The target is a YCII-related domain-containing protein from Hyphomicrobiales.

Target sequence: MPERSRFDMPHFLCKLRPPRTTFISDMTPDEVQLMRAHREYWTPRVETGAVVAMGPVADPAGGYGVAIIEAASEAALEAMQGADPVIAAGRGFAYENCRMLGIAVRPSQPLAPITSVSP

Starting nanobody, numbered sequentially along the chain: QVKLQESGGGLVQPGGSLRLSCASSVPIFRFFAMGWYRQAPGKQRELVAGIFTPGTTVYADSVKGRFTISRDDAKNTVFLQMNSLTTEDTAVYYCNAEVGGRPGFTDYWGQGTQVTVSS

Predicted starting complex, target first:
């Protein structure tokens, strides 16, 4: 039997819930730094393709982070999330994960260069 | 490729004001976060003020009510208006910007501008 391809890999919809519904509007300086560490943790995993997409969500009921993550199992996902600095700090952030029943993604495209302004 | 250039630092008496500018070589509407950090000798770099898409601002407690961060997208510039300065505001001030893209989040820093508050 051939080995399973990446098309057999489970995908998870992951919501990062901040400690309060007003978080996006009232982050403290320490929480800003924690969110920076959180983005630094995940960015290499976007580069390798384990994270399909991620970003903050402006929900009127309270902002949160979202990610679509490939992982071999829920246990593997939870291990990655437990190492996230925002979780390790114990400041009331929590992940809420759901196994996705299917996924369709657009084809990869070359990144457009950021246009510079003249000096 | 992104360059951030601070200006507006200098020597000022206690109670005085300065306005720092951070000019970007690329359009700043692309940055999801920009901010000012400062570092005094022997101390860790600390967040002074941040501005986040769509418009949330964050301030260190030590500067609330005295400092105001703002942005001018037409000029590709972020400003820090510093009023009622004290000797404890003496530091090198750094501009920071973050952008999301492919394959992930990227972080840019300026070279810093010295602010000295002295009698």
């Amino acid at each position: 039997m051939p080995e399973r391809s990446r098309f057999d890999m489970p995908h998870f919809l992951c919501k990062l819930r901040p400690p309060r519904t007003t978080f996006i509007s009232d982050m403290t300086p320490d929480e800003v730094q924690l969110m920076r560490a959180h983005r630094e943790y995940w960015t290499p995993r976007v580069e390798t393709g384990a994270v399909v997409a991620m970003g903050p969500v402006a929900d009127p009921a309270g902002g949160y982070g979202v990610a679509i993550i490939e992982a071999a199992s829920e246990a593997a996902l939870e291990a990655m999330q437990g190492a996230d600095p925002v979780i390790a700090a114990g400041r009331g952030f929590a992940y809420e994960n759901c196994r996705m029943l299917g996924i369709a993604v657009r084809p990869s495209q070359p990144l457009a260069p950021i246009t510079s302004v003249s000096p | 490729q992104v360059k951030l250039q601070e200006s507006g630092g200098g020597l000022v008496q206690p109670g005085g004001s300065l306005r720092l500018s951070c000019a970007s070589s690329v359009p700043i509407f692309r940055f999801f976060a920009m901010g000012w950090y400062r570092q005094a000798p022997g101390k860790q770099r600390e967040l002074v003020a941040g501005i986040f898409t769509p418009g949330t601002t964050v301030y260190a407690d030590s500067v609330k009510g005295r400092f105001t961060i703002s942005r001018d997208d037409a000029k590709n510039t972020v400003f820090l208006q510093m009023n009622s300065l004290t000797t404890e505001d003496t530091a090198v001030y750094y501009c920071n910007a973050e952008v999301g893209g492919r394959p992930g989040f990227t972080d840019y820093w300026g070279q810093g501008t010295q602010v000295t508050v002295s009698s």

Every structure and outcome here reflects a computer model's picture of the interface, not an experiment.

## Variant 1

The nanobody edits are V to D at position 26, R to E at 102, P to L at 103 and F to L at 105. Computed binding goes down sharply, and no reliable pose remains. In the parent sequence, V26 rests on target I114 and T115, R102 reaches target Q109 and L111, P103 meets target E47, and F105 covers target R39 and M54. A charge beside I114 is plausibly costly, but no single edit can be blamed.

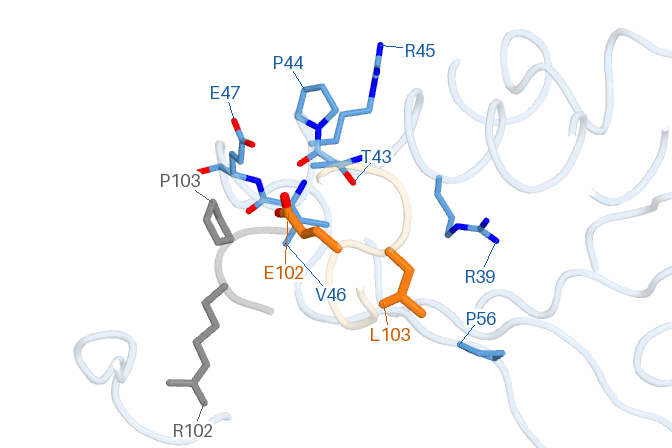
R to E at 102 and P to L at 103 on the parent pose near target V46 and E47, with old side chains gray, new ones orange and target residues blue. In every panel, a dashed line is a polar contact in that particular model; only those that persist from model to model count as bonds in the text.

## Variant 2

This variant combines P to S at position 27, F to Q at 32, R to T at 102 and G to Y at 104. It is predicted to impair binding severely, leaving the placement uncertain. P27 and F32 of CDR1 normally pack against target V117 and R39. Making both polar may weaken that packing, though the CDR3 edits could matter as much.

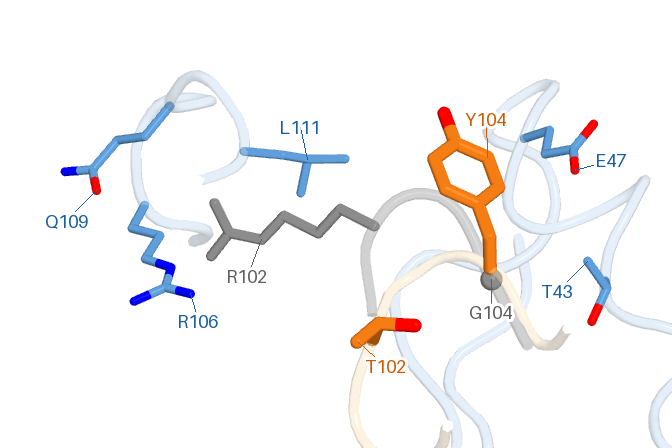
R to T at 102 and G to Y at 104 on the parent pose, near target T43, Q109 and L111.

## Variant 3

E to D at position 98, in CDR3, is predicted to destabilize the complex greatly, and the model cannot settle on a pose. E98 forms salt bridges with target R36 and R39. Aspartate keeps the charge but is one methylene shorter, so reach probably matters here.

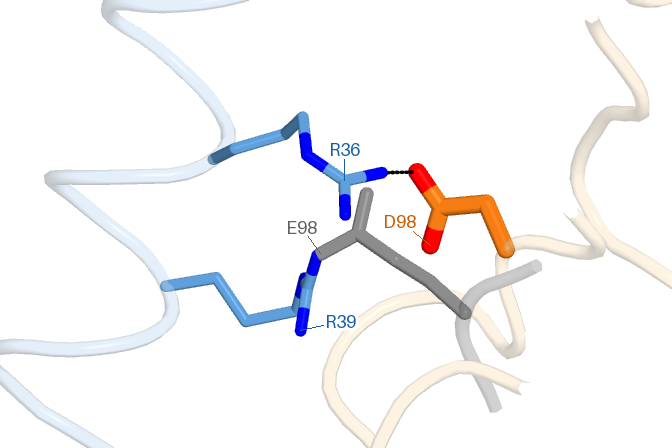
E to D at 98, with target R36 and R39.

## Variant 4

F to A at position 105 is predicted to be very harmful, with no dependable pose. The F105 side chain packs against target R39 and M54 while its backbone hydrogen-bonds to target T43. Alanine could still make that bond, which suggests this parent sequence needs the ring.

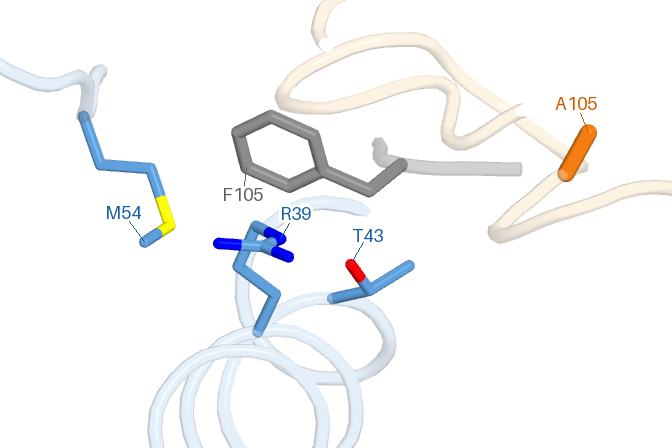
F to A at 105 on the parent pose, with target R39, T43 and M54.

## Variant 5

F to Y at position 105 is predicted to be harmless. Tyrosine keeps the same contacts with target R39, M54 and T43, although the nanobody's R102 slips off target L111. The hydroxyl brings no evident gain, and F105 stays.

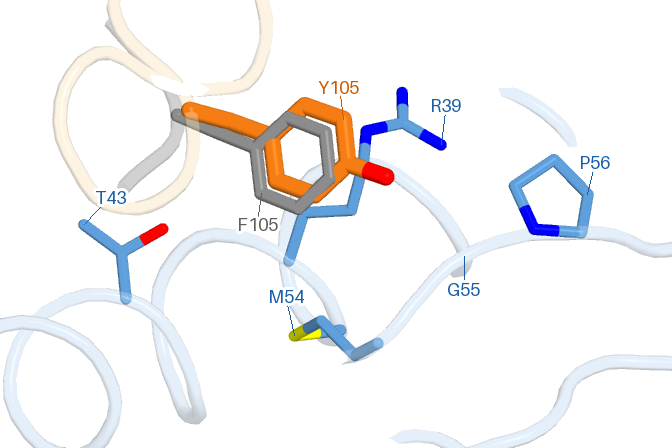
F to Y at 105, with target R39, T43 and M54.

## Variant 6

Next come F to K at position 32, R to Y at 102, P to V at 103 and D to N at 107. Computed binding falls steeply, and the docking becomes unclear. Lysine puts a positive charge where F32 touches target R39, and asparagine cannot form the salt bridge D107 makes with target R36. Both seem poorly suited to an arginine-rich patch, but neither is tested alone.

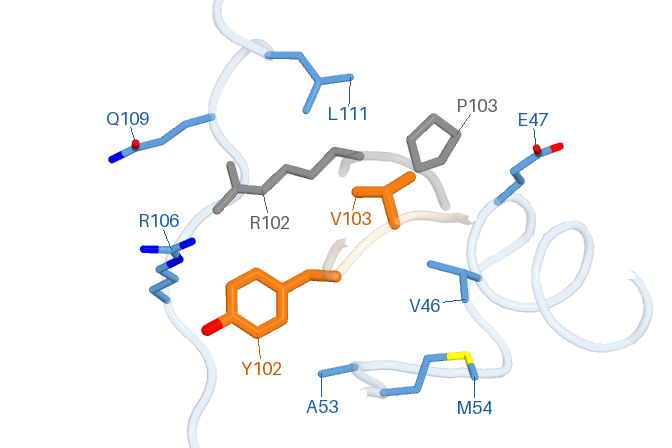
R to Y at 102 and P to V at 103 on the parent pose, near target E47, Q109 and L111.

## Variant 7

F to S at position 105 is predicted to impair binding heavily, again without a credible pose. Like alanine, serine is probably too small to replace the ring against target R39 and M54.

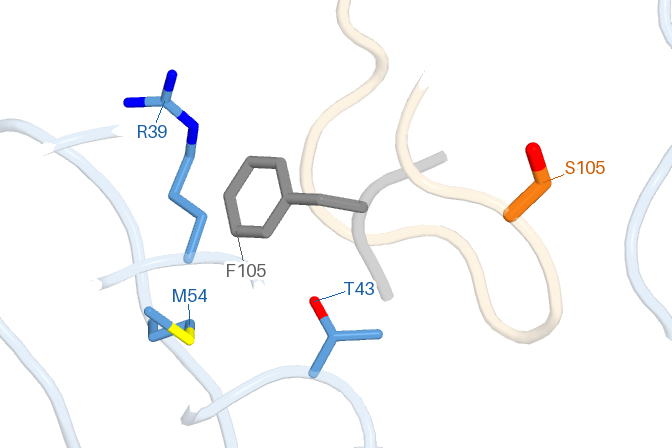
F to S at 105 on the parent pose, with target R39, T43 and M54.

## Variant 8

G to F at position 100, in CDR3, is predicted to improve binding. Glycine makes no steady contact, whereas phenylalanine packs against target R39 and P56, and F105 now also touches target E40. Aromatic rings sit well against arginine and proline, which probably outweighs the losses in and beside CDR1: S25 gives up its backbone hydrogen bond to target V117, V26 leaves target I114, and F32 leaves target R39. This becomes the parent sequence.

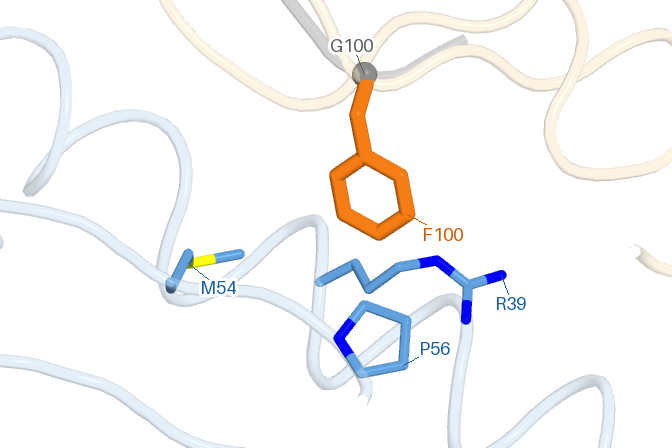
G to F at 100, with target R39, M54 and P56.

## Variant 9

The edits are F to L at position 32, F to G at 100, F to K at 105 and D to E at 107. Together they are predicted to be very harmful, and no convincing pose emerges. The rings on target P56 and R39 disappear, and lysine brings like charge toward R39. Either could contribute, as could lengthening the acid that pairs with target R36.

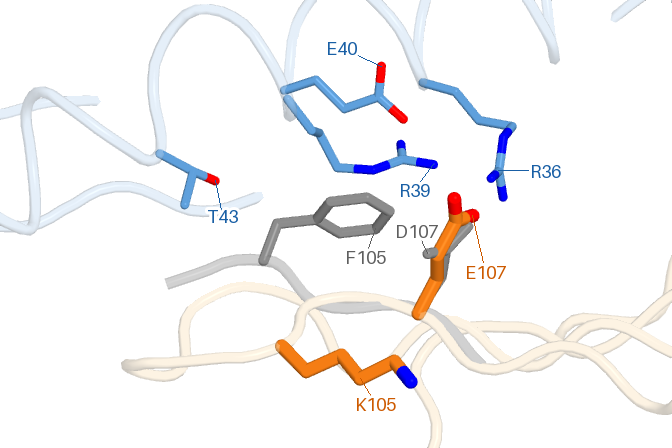
F to K at 105 and D to E at 107 on the parent pose, with target R36, R39 and E40.

## Variant 10

With P to S at position 103, computed binding goes up. Proline packs against target E47, while serine only grazes target T43, V46, E47 and L111. These contacts do not explain the gain, though a more flexible CDR3 might. S103 joins the parent sequence.

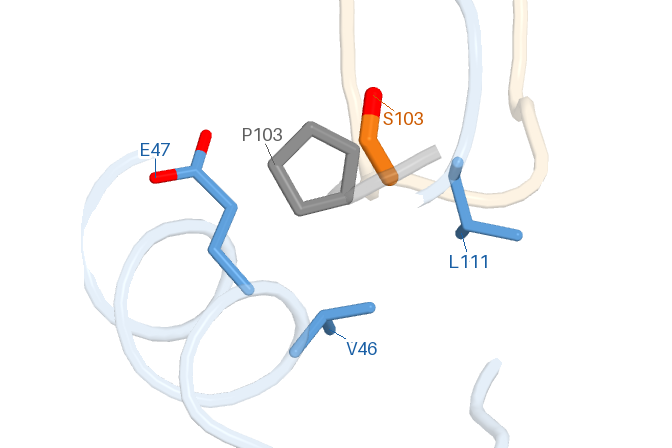
P to S at 103, with target V46, E47 and L111.

## Variant 11

F to Y at position 32 leaves computed binding about the same. Either ring packs against target P56, so the hydroxyl appears to add little. F32 is retained.

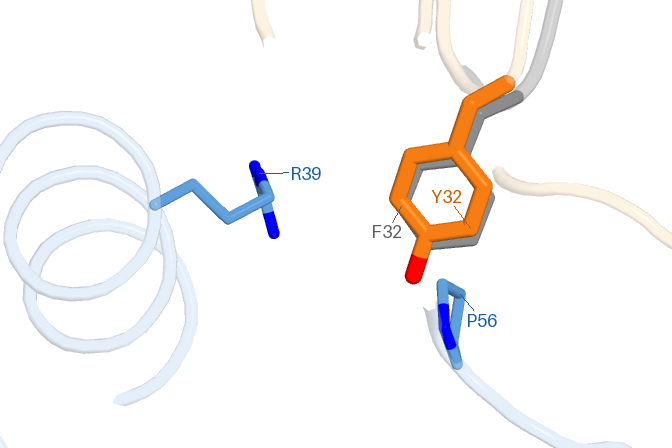
F to Y at 32, with target R39 and P56.

## Variant 12

G to E at position 104 is predicted to destabilize the complex. Glycine lightly touches target T43 and V46, but glutamate finds no steady partner. The pose shifts, and despite new contacts elsewhere, F105 comes off target R39 and E40. The loop may need glycine's flexibility, or an acid may be unwelcome near target E47.

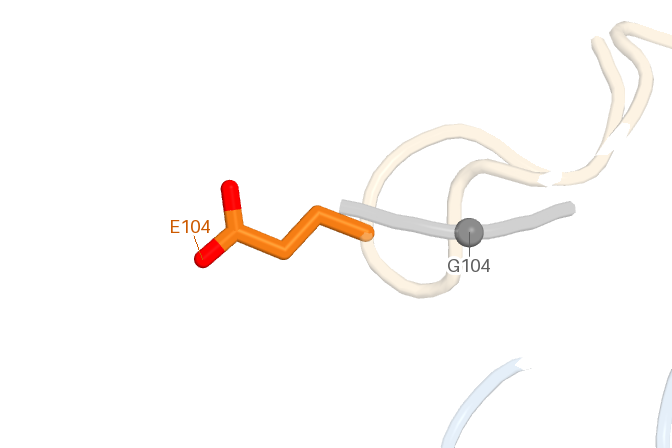
G to E at 104, with the old binder laid onto the new pose and no target residue close enough to draw.

## Variant 13

This variant makes A to F at position 33, T to S at 56, G to T at 101 and F to A at 105. The combination is predicted to be helpful. F33 brushes target R36, S56 preserves the hydrogen bond to the target's I24 backbone and the packing on its S25, and T101 has no steady contact. A105 loses target E40 but keeps R39 and the backbone bond to T43. The nanobody's V58 also gains a contact with target T28.

The same alanine edit is predicted to be very harmful in variant 4, so context matters. Perhaps F100, now covering target R39, makes the ring at 105 dispensable. No edit can be credited individually, and all four enter the parent sequence.

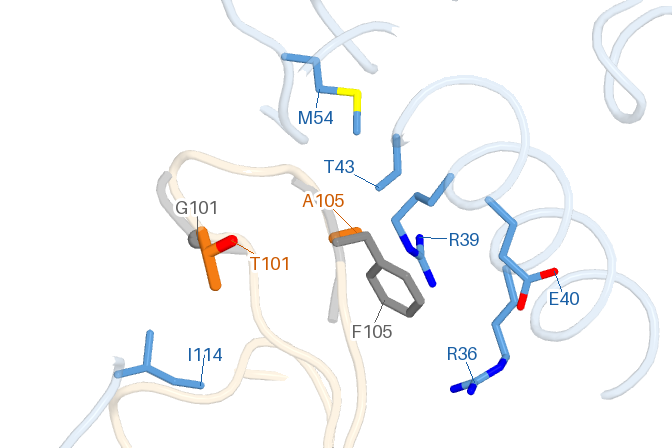
F to A at 105 and G to T at 101, near target R39, E40 and T43.

## Variant 14

F to T at position 100 is predicted to impair binding severely. Phenylalanine lies across target R39, G55 and P56, and threonine holds none of them. F32 also loses target P56. This supports the ring at 100 as an anchor.

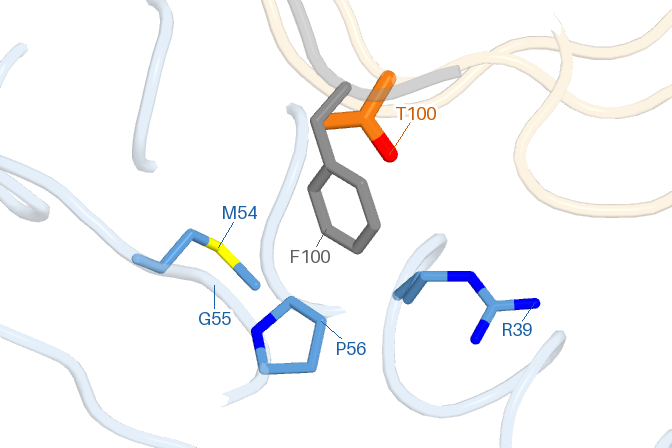
F to T at 100, with target R39, G55 and P56.

## Variant 15

F to W at position 100 makes computed binding go down. Tryptophan keeps the phenylalanine's contacts and adds target M54, and Y37 gains a hydrogen bond to target R36. However, E98 loses its salt bridge to that arginine. The larger ring may disturb the charge pairing next door, so more contact is not necessarily better.

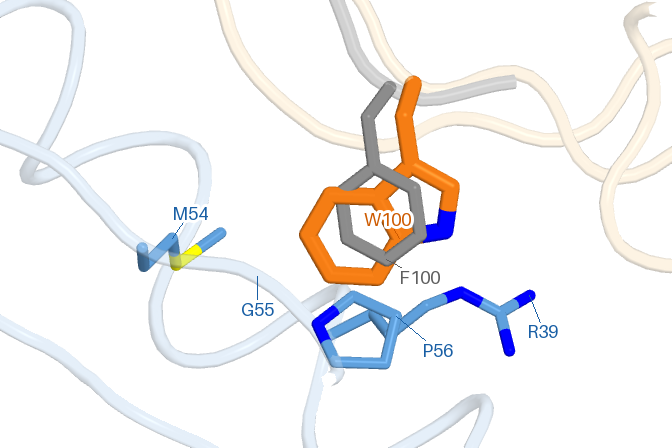
F to W at 100, with target R39, M54, G55 and P56.

## Variant 16

R to K at position 30, S to A at 103, G to D at 104 and A to P at 105 are together predicted to be harmful. K30 trades target V117 for packing on I114 and a hydrogen bond to the S116 backbone. A103 barely reaches the target, while D104 and P105 make no steady contact. Losing the hold of position 105 on target R39 and T43 is a plausible cause, as is another acid at 104.

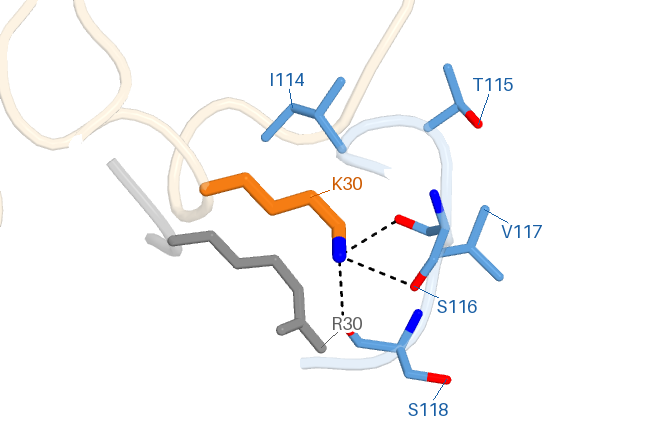
R to K at 30, with target I114, S116 and V117.

## Variant 17

Y to W at position 59, in CDR2, is predicted to be neutral. Both residues only skim target P29, so the extra bulk probably has little to pack against. Y59 stays.

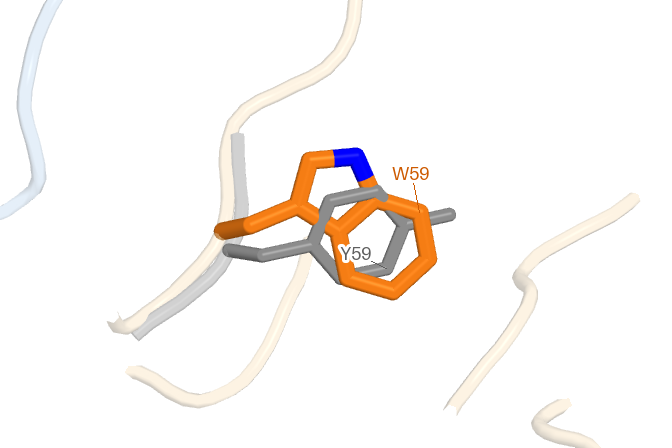
Y to W at 59, with no target residue close enough to draw.

## Variant 18

The edits are N to K at position 96, R to S at 102, S to D at 103 and D to Y at 107. Computed binding goes down sharply. K96 replaces a hydrogen bond to target R36 with a nearby like charge, and Y107 gives up the salt bridge to the same arginine. S102 moves from target L111 to S108, D103 sits near target E47, and framework Y37 loses target Q33. The damage around R36 is a likely explanation, though it is not isolated.

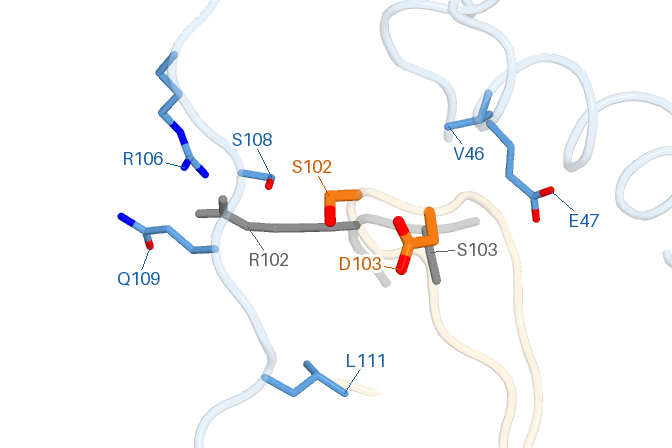
R to S at 102 and S to D at 103, near target E47, S108 and L111.

## What the predictions favor

The best design is variant 13, which carries F33, S56, F100, T101, S103 and A105. Its modelled interface is confident, and it is predicted to bind far better than the starting nanobody.

Final sequence: QVKLQESGGGLVQPGGSLRLSCASSVPIFRFFFMGWYRQAPGKQRELVAGIFTPGSTVYADSVKGRFTISRDDAKNTVFLQMNSLTTEDTAVYYCNAEVFTRSGATDYWGQGTQVTVSS

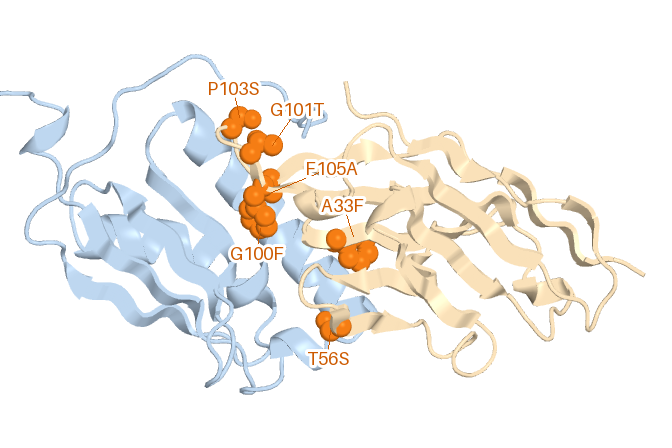
The final complex, with the target pale blue, the binder pale orange and side chains that differ from the start as orange spheres.

The predictions center on the target's R36 and R39. They favor a full-length glutamate at nanobody position 98 to bridge both, with N96 and D107 also engaging R36. Position 100 does best with phenylalanine across target R39, G55 and P56, and position 32 accepts F or Y. Position 105 bonds to target T43 through its backbone, and seems to need a ring until F100 and the accompanying edits are present. Serine is preferred over proline at 103.

The nanobody's Y37, L47, F52, S56 and V58 cover the target's I24 to Q33 stretch with hydrophobic packing and hydrogen bonds, though none is varied alone. The predictions argue against shortening E98, using threonine or tryptophan at 100, and replacing G104 with an acid. Less directly, they also argue against positive charge near the target's R36 and R39.